Interviewer: The target is a glutathione S-transferase from Pseudomonadota: MRARMALEYAGIAAEIYEISLKDKPAHLLQVSPKATVPVLVLPEGKVIDQSLEIMHWALRQQDPDGWLNTDHELTQTLIAENDGSFKQALDKYKYAIRFPERPAEIYRKQGELFLQKLEARLNVSVFLLQDRPTLADIAIFPFVRQFATVDSIWFDSSEYLKLKVWLKRLVESELFKQVMEKQTHHETV

The starting design is a 66-residue minibinder: SPRLNYMEPVDVDKLSPEEKEDLVELMSKGTDMSKEEIRKLMKTKEGRKFLRDEHNDRFGFGDDVN

Predicted structure:
Amino acid sequence: MRARMALEYAGIAAEIYEISLKDKPAHLLQVSPKATVPVLVLPEGKVIDQSLEIMHWALRQQDPDGWLNTDHELTQTLIAENDGSFKQALDKYKYAIRFPERPAEIYRKQGELFLQKLEARLNVSVFLLQDRPTLADIAIFPFVRQFATVDSIWFDSSEYLKLKVWLKRLVESELFKQVMEKQTHHETV
Amino acid sequence: SPRLNYMEPVDVDKLSPEEKEDLVELMSKGTDMSKEEIRKLMKTKEGRKFLRDEHNDRFGFGDDVN
Repeated sequence: MRARMALEYAGIAAEIYEISLKDKPAHLLQVSPKATVPVLVLPEGKVIDQSLEIMHWALRQQDPDGWLNTDHELTQTLIAENDGSFKQALDKYKYAIRFPERPAEIYRKQGELFLQKLEARLNVSVFLLQDRPTLADIAIFPFVRQFATVDSIWFDSSEYLKLKVWLKRLVESELFKQVMEKQTHHETV
Repeated sequence: SPRLNYMEPVDVDKLSPEEKEDLVELMSKGTDMSKEEIRKLMKTKEGRKFLRDEHNDRFGFGDDVN
């Protein structure tokens, strides 16, 4: 989601290749030895296999609305926290079926440490750093969307009022809709 | 032009036995789950829902920080 949104936003005419299970995992391992996706393959054969690196590559090509034109240290700190401790808490919260000996609420509370930081920022600005979207919003919101979906009744009833509005704006954005429409398209040949 | 590669979404309930083993291989290499854990999850409706959601989040249109 994060990488696809940055490529669409930057106006990159990328070919979209959806790998099916029928194409066997071997094809995925040829382009991504770590078995990770998304993977961007450049015309010169360079492989970018980290979603955040794909975002930075796209934004170096074009950044029409200045997603990088903000506090870079704060951006890096928020994204690192999302990709680190929040992602770990999110996985445990999503994976609660794997660990039935502990209530899922314990892992949800760990993830709420980050949600509280995001809510506090959204009380200051419309988006995480500015009154407009920047890199941090696009990099972080896919994981907040996953968190909200684990228990949507709980999230909808929560007191994270600004976070709900923020998430709704991003999910309802034209950029997100354009990316989601392309999900149903296997090839552009 | 650049090529973006990702896995298409799956419905685990509709997979053939061979496709289920292909998913086991992919998930075991792309996560911290063992093949045995993944096969155990496939035996229940709740486990298949979890595996579908995790595949689509991690390998489909979802993002991962691996």

Where do they meet?

Designer: The binder's strand, residues 3 to 7, pairs with the target's backbone along Glu15 to Ile19 and at Val39 and Val41. Its first helix lies near target Leu21, its third helix faces Lys94 and Arg98, and its tail reaches Phe143. All structures and outcomes here are computed, and none has been checked by experiment.

Interviewer: Round one combines M7F, E19Q and D32A. What happens?

Designer: Binder Met7 rests against target Ile19, Leu21 and Leu28, Glu19 touches target Lys22, and Asp32 has no steady partner. The variant ranks far worse than the parent, meaning the best design so far. It cannot be placed reliably, so contacts cannot identify the cause.

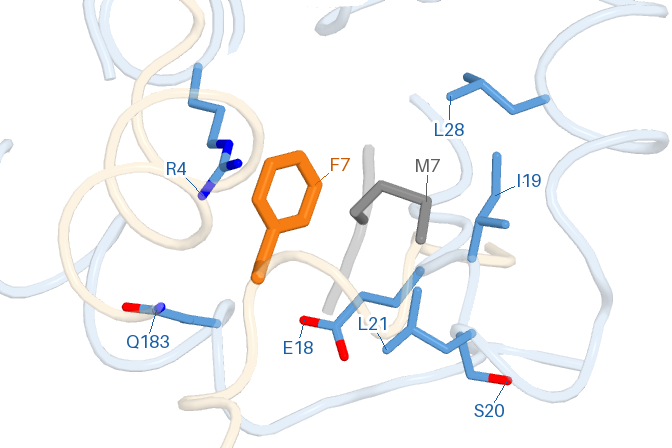
M7F is overlaid on the parent's pose, with the old side chain gray, the new one orange, and target residues including Ile19, Leu21 and Leu28 blue. Throughout, dashed lines are the polar contacts of just the one model drawn; the discussion ignores those that don't recur across predictions.

Interviewer: What about E8S, just past the strand?

Designer: Binder Glu8 touches target Ser20 and the similarly charged Glu18, and bonds to Ile19 through the backbone. The ranking is essentially unchanged, so the parent stays. Serine keeps those contacts without the charge, suggesting that the repulsion costs little.

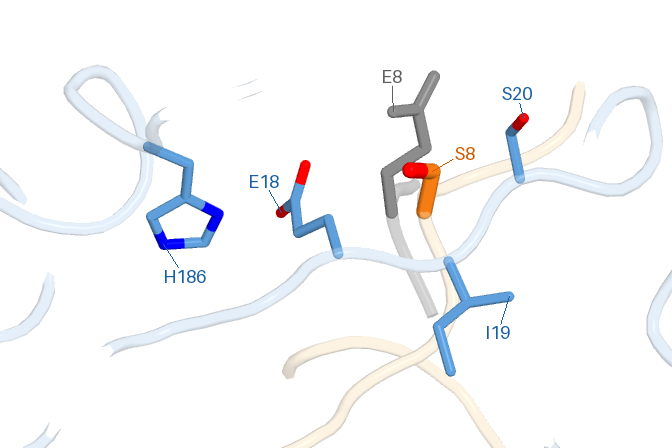
E8S is shown with target Glu18, Ile19 and Ser20.

Interviewer: And D64S, in the tail?

Designer: Binder Asp64 only grazes target Val37 and Ser51. The prediction comes out about level, and the edit is dropped. Serine finds no steady partner, so there is probably little to gain or lose by this swap.

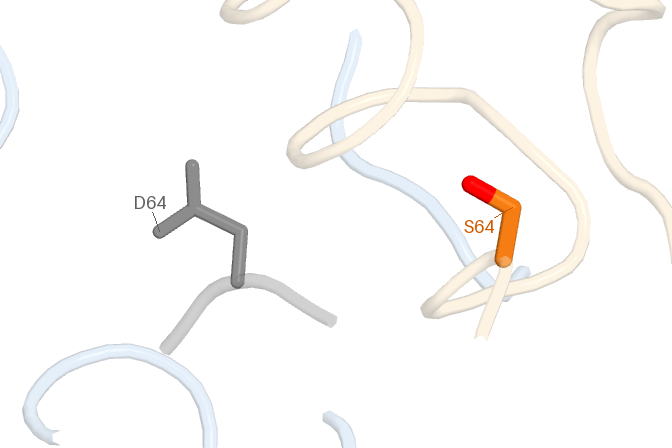
D64S is shown with the parent overlaid on the new pose and no target residue close enough to draw.

Interviewer: How do L4E, E8D and F59Q fare?

Designer: Binder Leu4 nestles among target Arg4, Leu7, Ile16, Pro38 and Leu40. Glu8 sits by target Glu18, and Phe59, in the third helix, meets target Val37. The trio comes out far behind in the prediction, with no dependable pose. A charge in Leu4's largely greasy surroundings is a plausible cause, though it is not isolated.

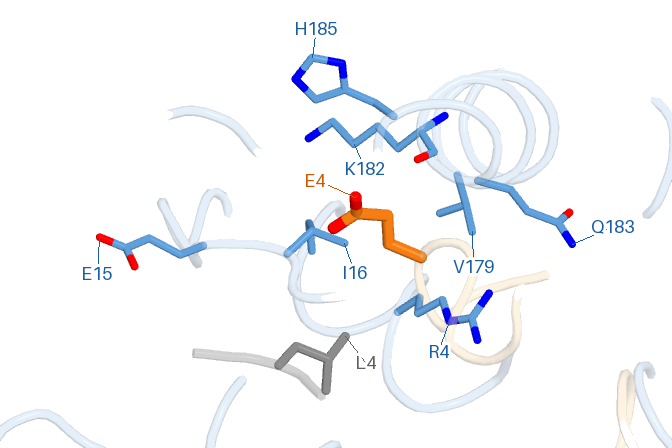
L4E is overlaid on the parent's pose near target Arg4, Glu15 and Ile16.

Interviewer: Round five brings P2D, R3F and L4H. What do those positions do?

Designer: Binder Pro2 touches target Leu40, Leu42, Pro43 and Trp57, Arg3 forms a salt bridge with target Glu15, and Leu4 fills the patch just described. This set ranks far lower, and its placement is uncertain. Polar replacements for two nonpolar residues and the lost positive charge could all contribute.

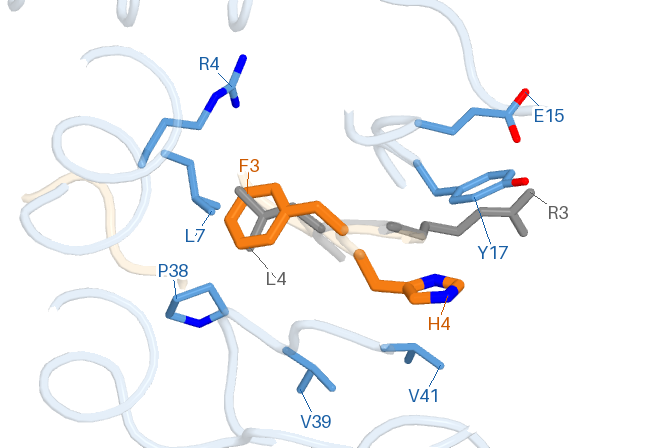
R3F and L4H appear with target Leu7, Glu15, Tyr17 and Pro38.

Interviewer: What does R58K do in the third helix?

Designer: Binder Arg58 lies near target Lys87, another positive charge. The predicted effect is large and positive, making this the new parent. Lys58 remains near Lys87 but gains a salt bridge with target Asp91, so the shorter side chain may position its charge better. Elsewhere, binder Tyr6 gains a hydrogen bond to target Arg4, and binder Leu41 reaches Tyr95.

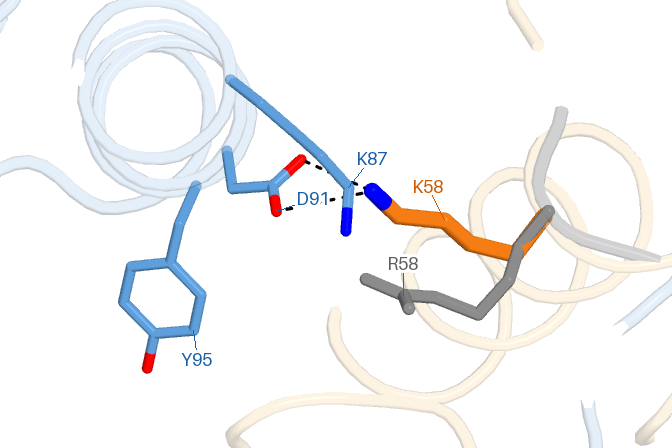
R58K is shown with target Lys87, Asp91 and Tyr95.

Interviewer: How about P2V, D22N and D63L?

Designer: In this parent, binder Pro2 touches target Leu42 and Pro43, Asp22 in the first helix meets target Leu21 and Pro25, and Asp63 skims target Met1 and Arg4. The edits are predicted to destabilize the complex greatly. Yet Val2 adds target Leu40 and Trp57, Asn22 bonds to Leu21's backbone, and Leu63 reaches target Pro142, Phe143 and Gln146. These contacts do not explain the loss.

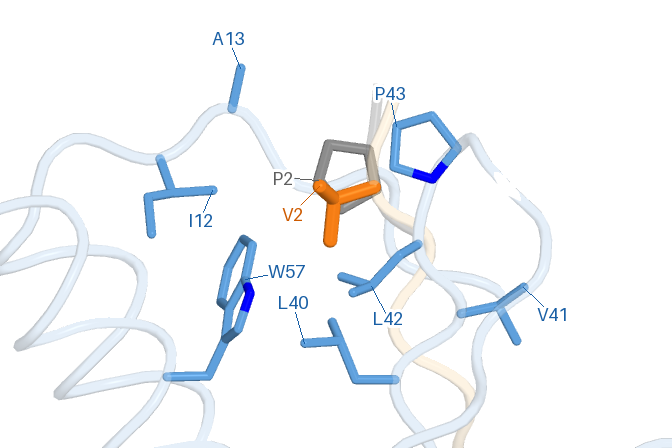
P2V appears with target Leu40, Leu42, Pro43 and Trp57.

Interviewer: What follows from E8S, G30V and G47I?

Designer: Binder Glu8 now hydrogen-bonds to target His186. The glycines sit in helices, Gly30 brushing target Lys34 and Ala35, and Gly47 brushing Phe99. The variant ranks much worse and has no trustworthy pose. Since E8S alone is neutral on the earlier parent, suspicion falls on the branched side chains replacing glycine.

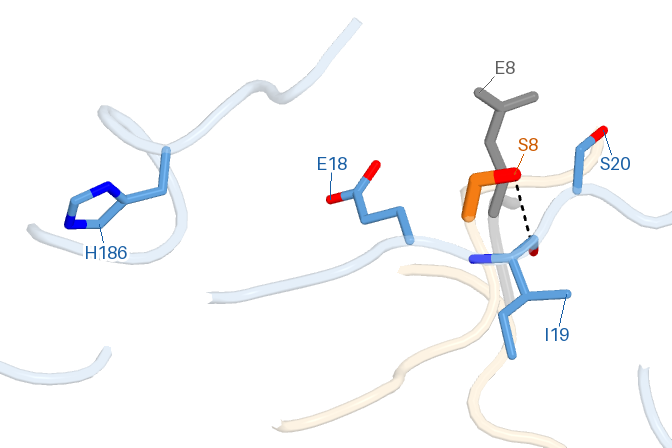
E8S is shown beside target Glu18, Ser20 and His186.

Interviewer: Round nine has N5S, E8D and F61W. How does it compare?

Designer: Binder Asn5 uses its side chain to bond to target Val39's backbone, Glu8 touches target Ser20 and His186, and Phe61 lies against target Arg4, Ile16 and Thr184. The predicted effect is strongly negative. Ser5 keeps only the backbone pairing, Asp8 sits near the negative target Glu18, and Trp61 retains only Arg4. Any of these might be responsible.

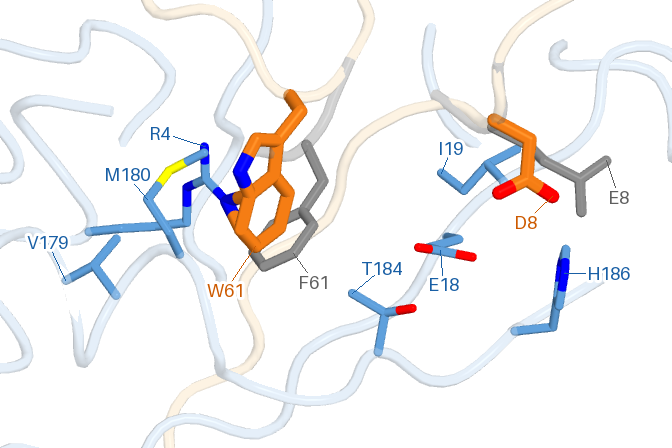
F61W and E8D appear with target Arg4, Glu18, Thr184 and His186.

Interviewer: And L4V, G47F and D64Y?

Designer: Binder Leu4 occupies its hydrophobic patch, while Gly47 lightly touches target Phe99 and Asp64 grazes target Met1 and Pro142. The combination ranks far lower, without a reliable placement. Valine may underfill the patch or phenylalanine may crowd the helix, but the effects cannot be separated.

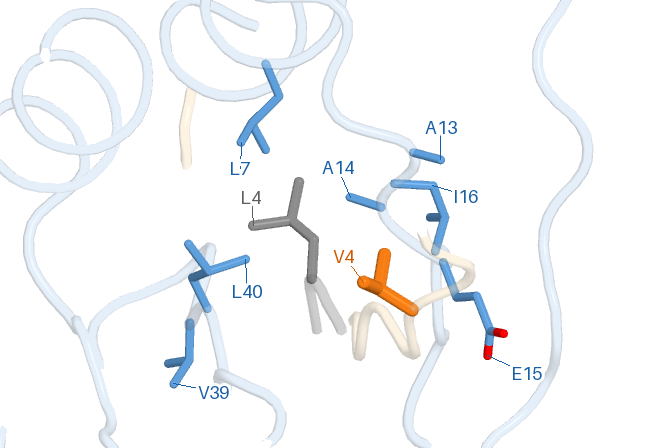
L4V is overlaid on the parent's pose among target Leu7, Ile16 and Leu40.

Interviewer: What about D63L, D64G and V65P?

Designer: Both binder aspartates make only glancing contacts, including target Met1, and Val65 touches target Gln146. This variant comes out ahead in the prediction and becomes the parent. Leu63 meets target Met180, Gly64 pairs with target Met1's backbone, and Pro65 pairs with target Arg2 while covering Pro142, Phe143 and Gln146. A less acidic, reshaped tail probably suits this largely nonpolar surface. The credit belongs to the group, especially as D63L also appears in a losing round.

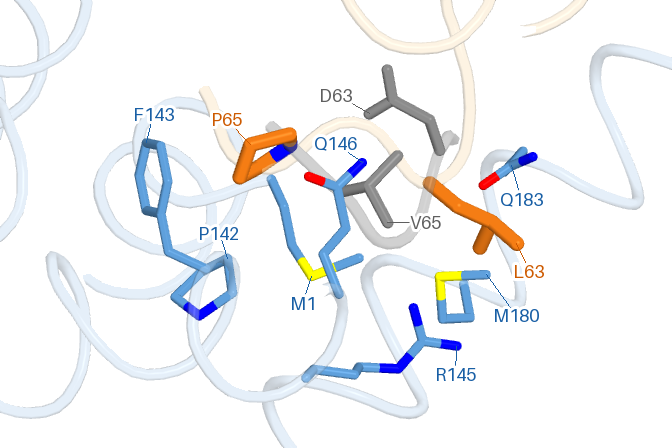
V65P and D63L are shown with target Pro142, Phe143, Gln146 and Met180.

Interviewer: How does F61D fare?

Designer: Binder Phe61, in the loop after the third helix, now contacts target Arg4, Ile16, Gln183 and His186. The edit ranks far worse. Asp61 gains a salt bridge with Arg4 and a backbone bond with target Met1, but loses the other partners. Together with the tryptophan variant, this suggests that phenylalanine's particular fit matters more than a charge pair.

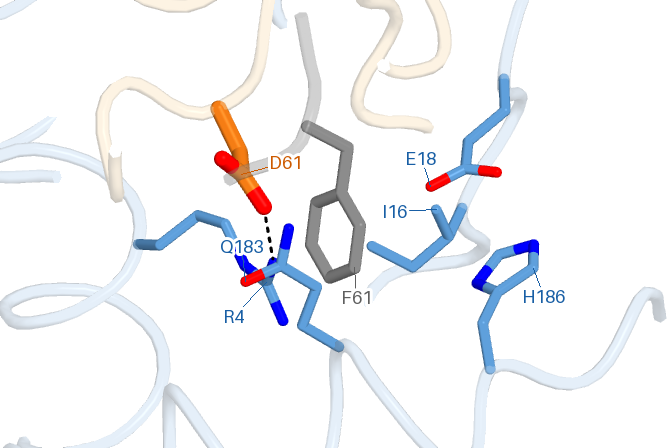
F61D appears with target Arg4, Ile16, Gln183 and His186.

Interviewer: And N5I, in the strand?

Designer: Binder Asn5 touches target Tyr17 and bonds to Val39 through both backbone and side chain. Isoleucine comes out behind in the prediction. It keeps the backbone pairing and touches target Ile19 but, like serine earlier, lacks the side-chain bond, which is the likely cost.

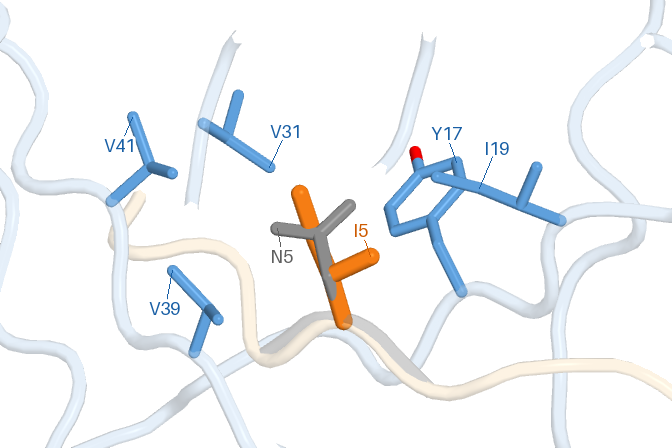
N5I is shown with target Tyr17, Ile19 and Val39.

Interviewer: What does F59M change?

Designer: Binder Phe59 leans on target Val37. Methionine is predicted to destabilize the complex substantially. It still touches Val37, so that contact alone does not explain the drop. A rigid ring may hold the region together better, since binder Met7 also loses target Leu21.

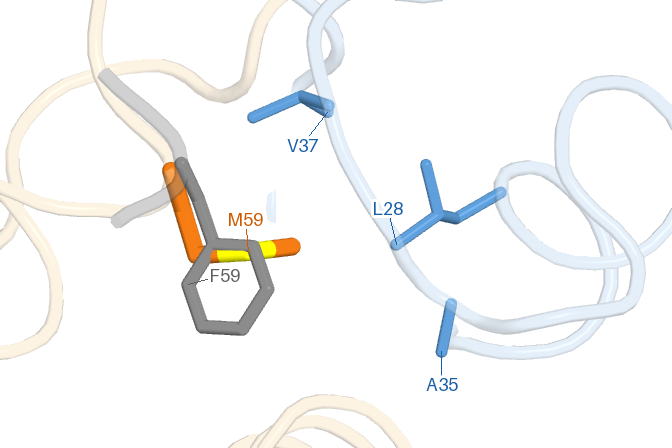
F59M appears with target Leu28, Ala35 and Val37.

Interviewer: How about Y6S?

Designer: Binder Tyr6 extends from the strand over target Ile16, Val37 and Pro38 and hydrogen-bonds to Arg4. Serine ranks much lower. Only the backbone bonds to target Tyr17 and Ile19 survive, suggesting that strand pairing cannot make up for the missing ring and its hydrogen bond.

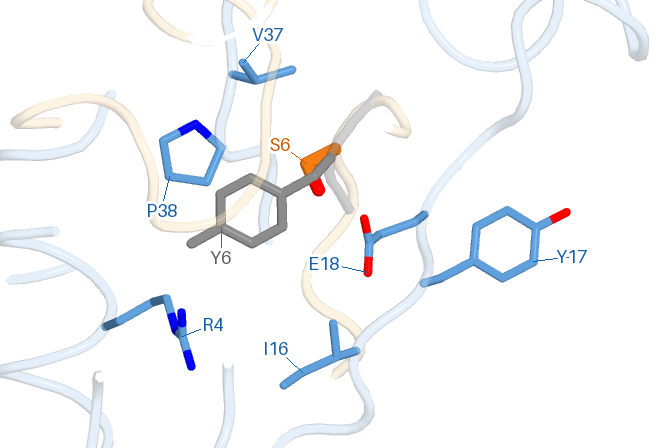
Y6S is shown with target Arg4, Ile16, Val37 and Pro38.

Interviewer: And G47L?

Designer: Binder Gly47, in the third helix, just brushes target Phe99. The predicted effect is large and negative, and no convincing pose emerges. The variants carrying isoleucine or phenylalanine here behave alike, so there may be no room for bulk, either against the target or within the binder's fold.

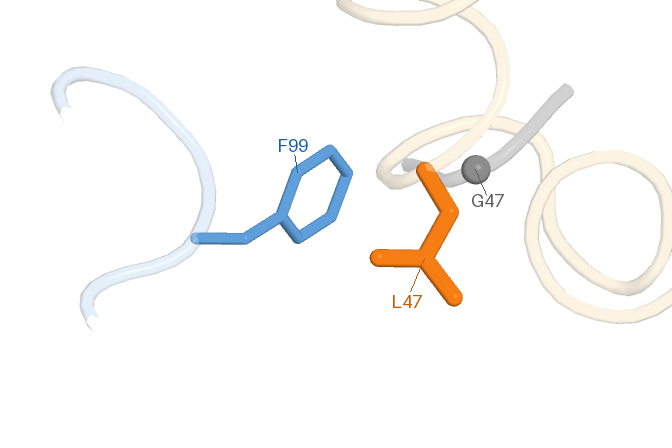
G47L is overlaid on the parent's pose beside target Phe99.

Interviewer: Which design is best overall?

Designer: The one carrying R58K, D63L, D64G and V65P, which ranks far better than the start and has a confidently predicted interface: SPRLNYMEPVDVDKLSPEEKEDLVELMSKGTDMSKEEIRKLMKTKEGRKFLRDEHNDKFGFGLGPN

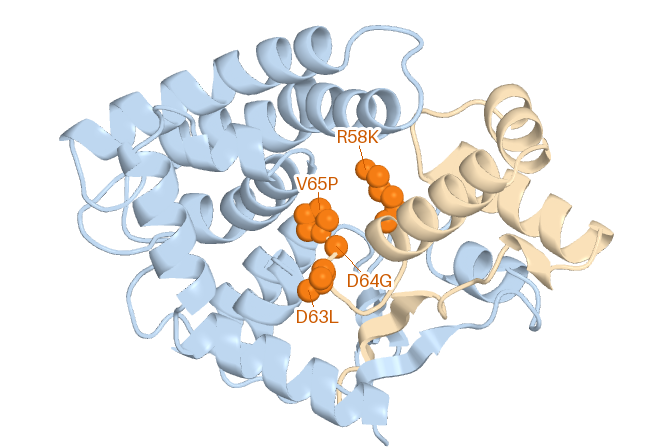
The whole complex shows the target in pale blue and the binder in pale orange, with side chains that differ from the start as orange spheres.

Interviewer: So what does this target want from a binder?

Designer: The predictions favor a paired strand with well-fitted side chains: on the binder, Asn5 to bond to target Val39's backbone and Tyr6 to cover Ile16, Val37 and Pro38. Hydrophobic Leu4 probably matters too, although it only changes alongside other edits. Beyond the strand, they favor phenylalanine at binder positions 59 and 61, lysine at 58 facing target Asp91, and a Leu63, Gly64, Pro65 tail against the target's first residues and the surface around Phe143.

They argue against bulk at binder position 47 and against trading aromatic packing for charge. An extra contact is no guarantee either: a salt bridge from binder Asp32 to target Arg98 appears in several variants that rank worse.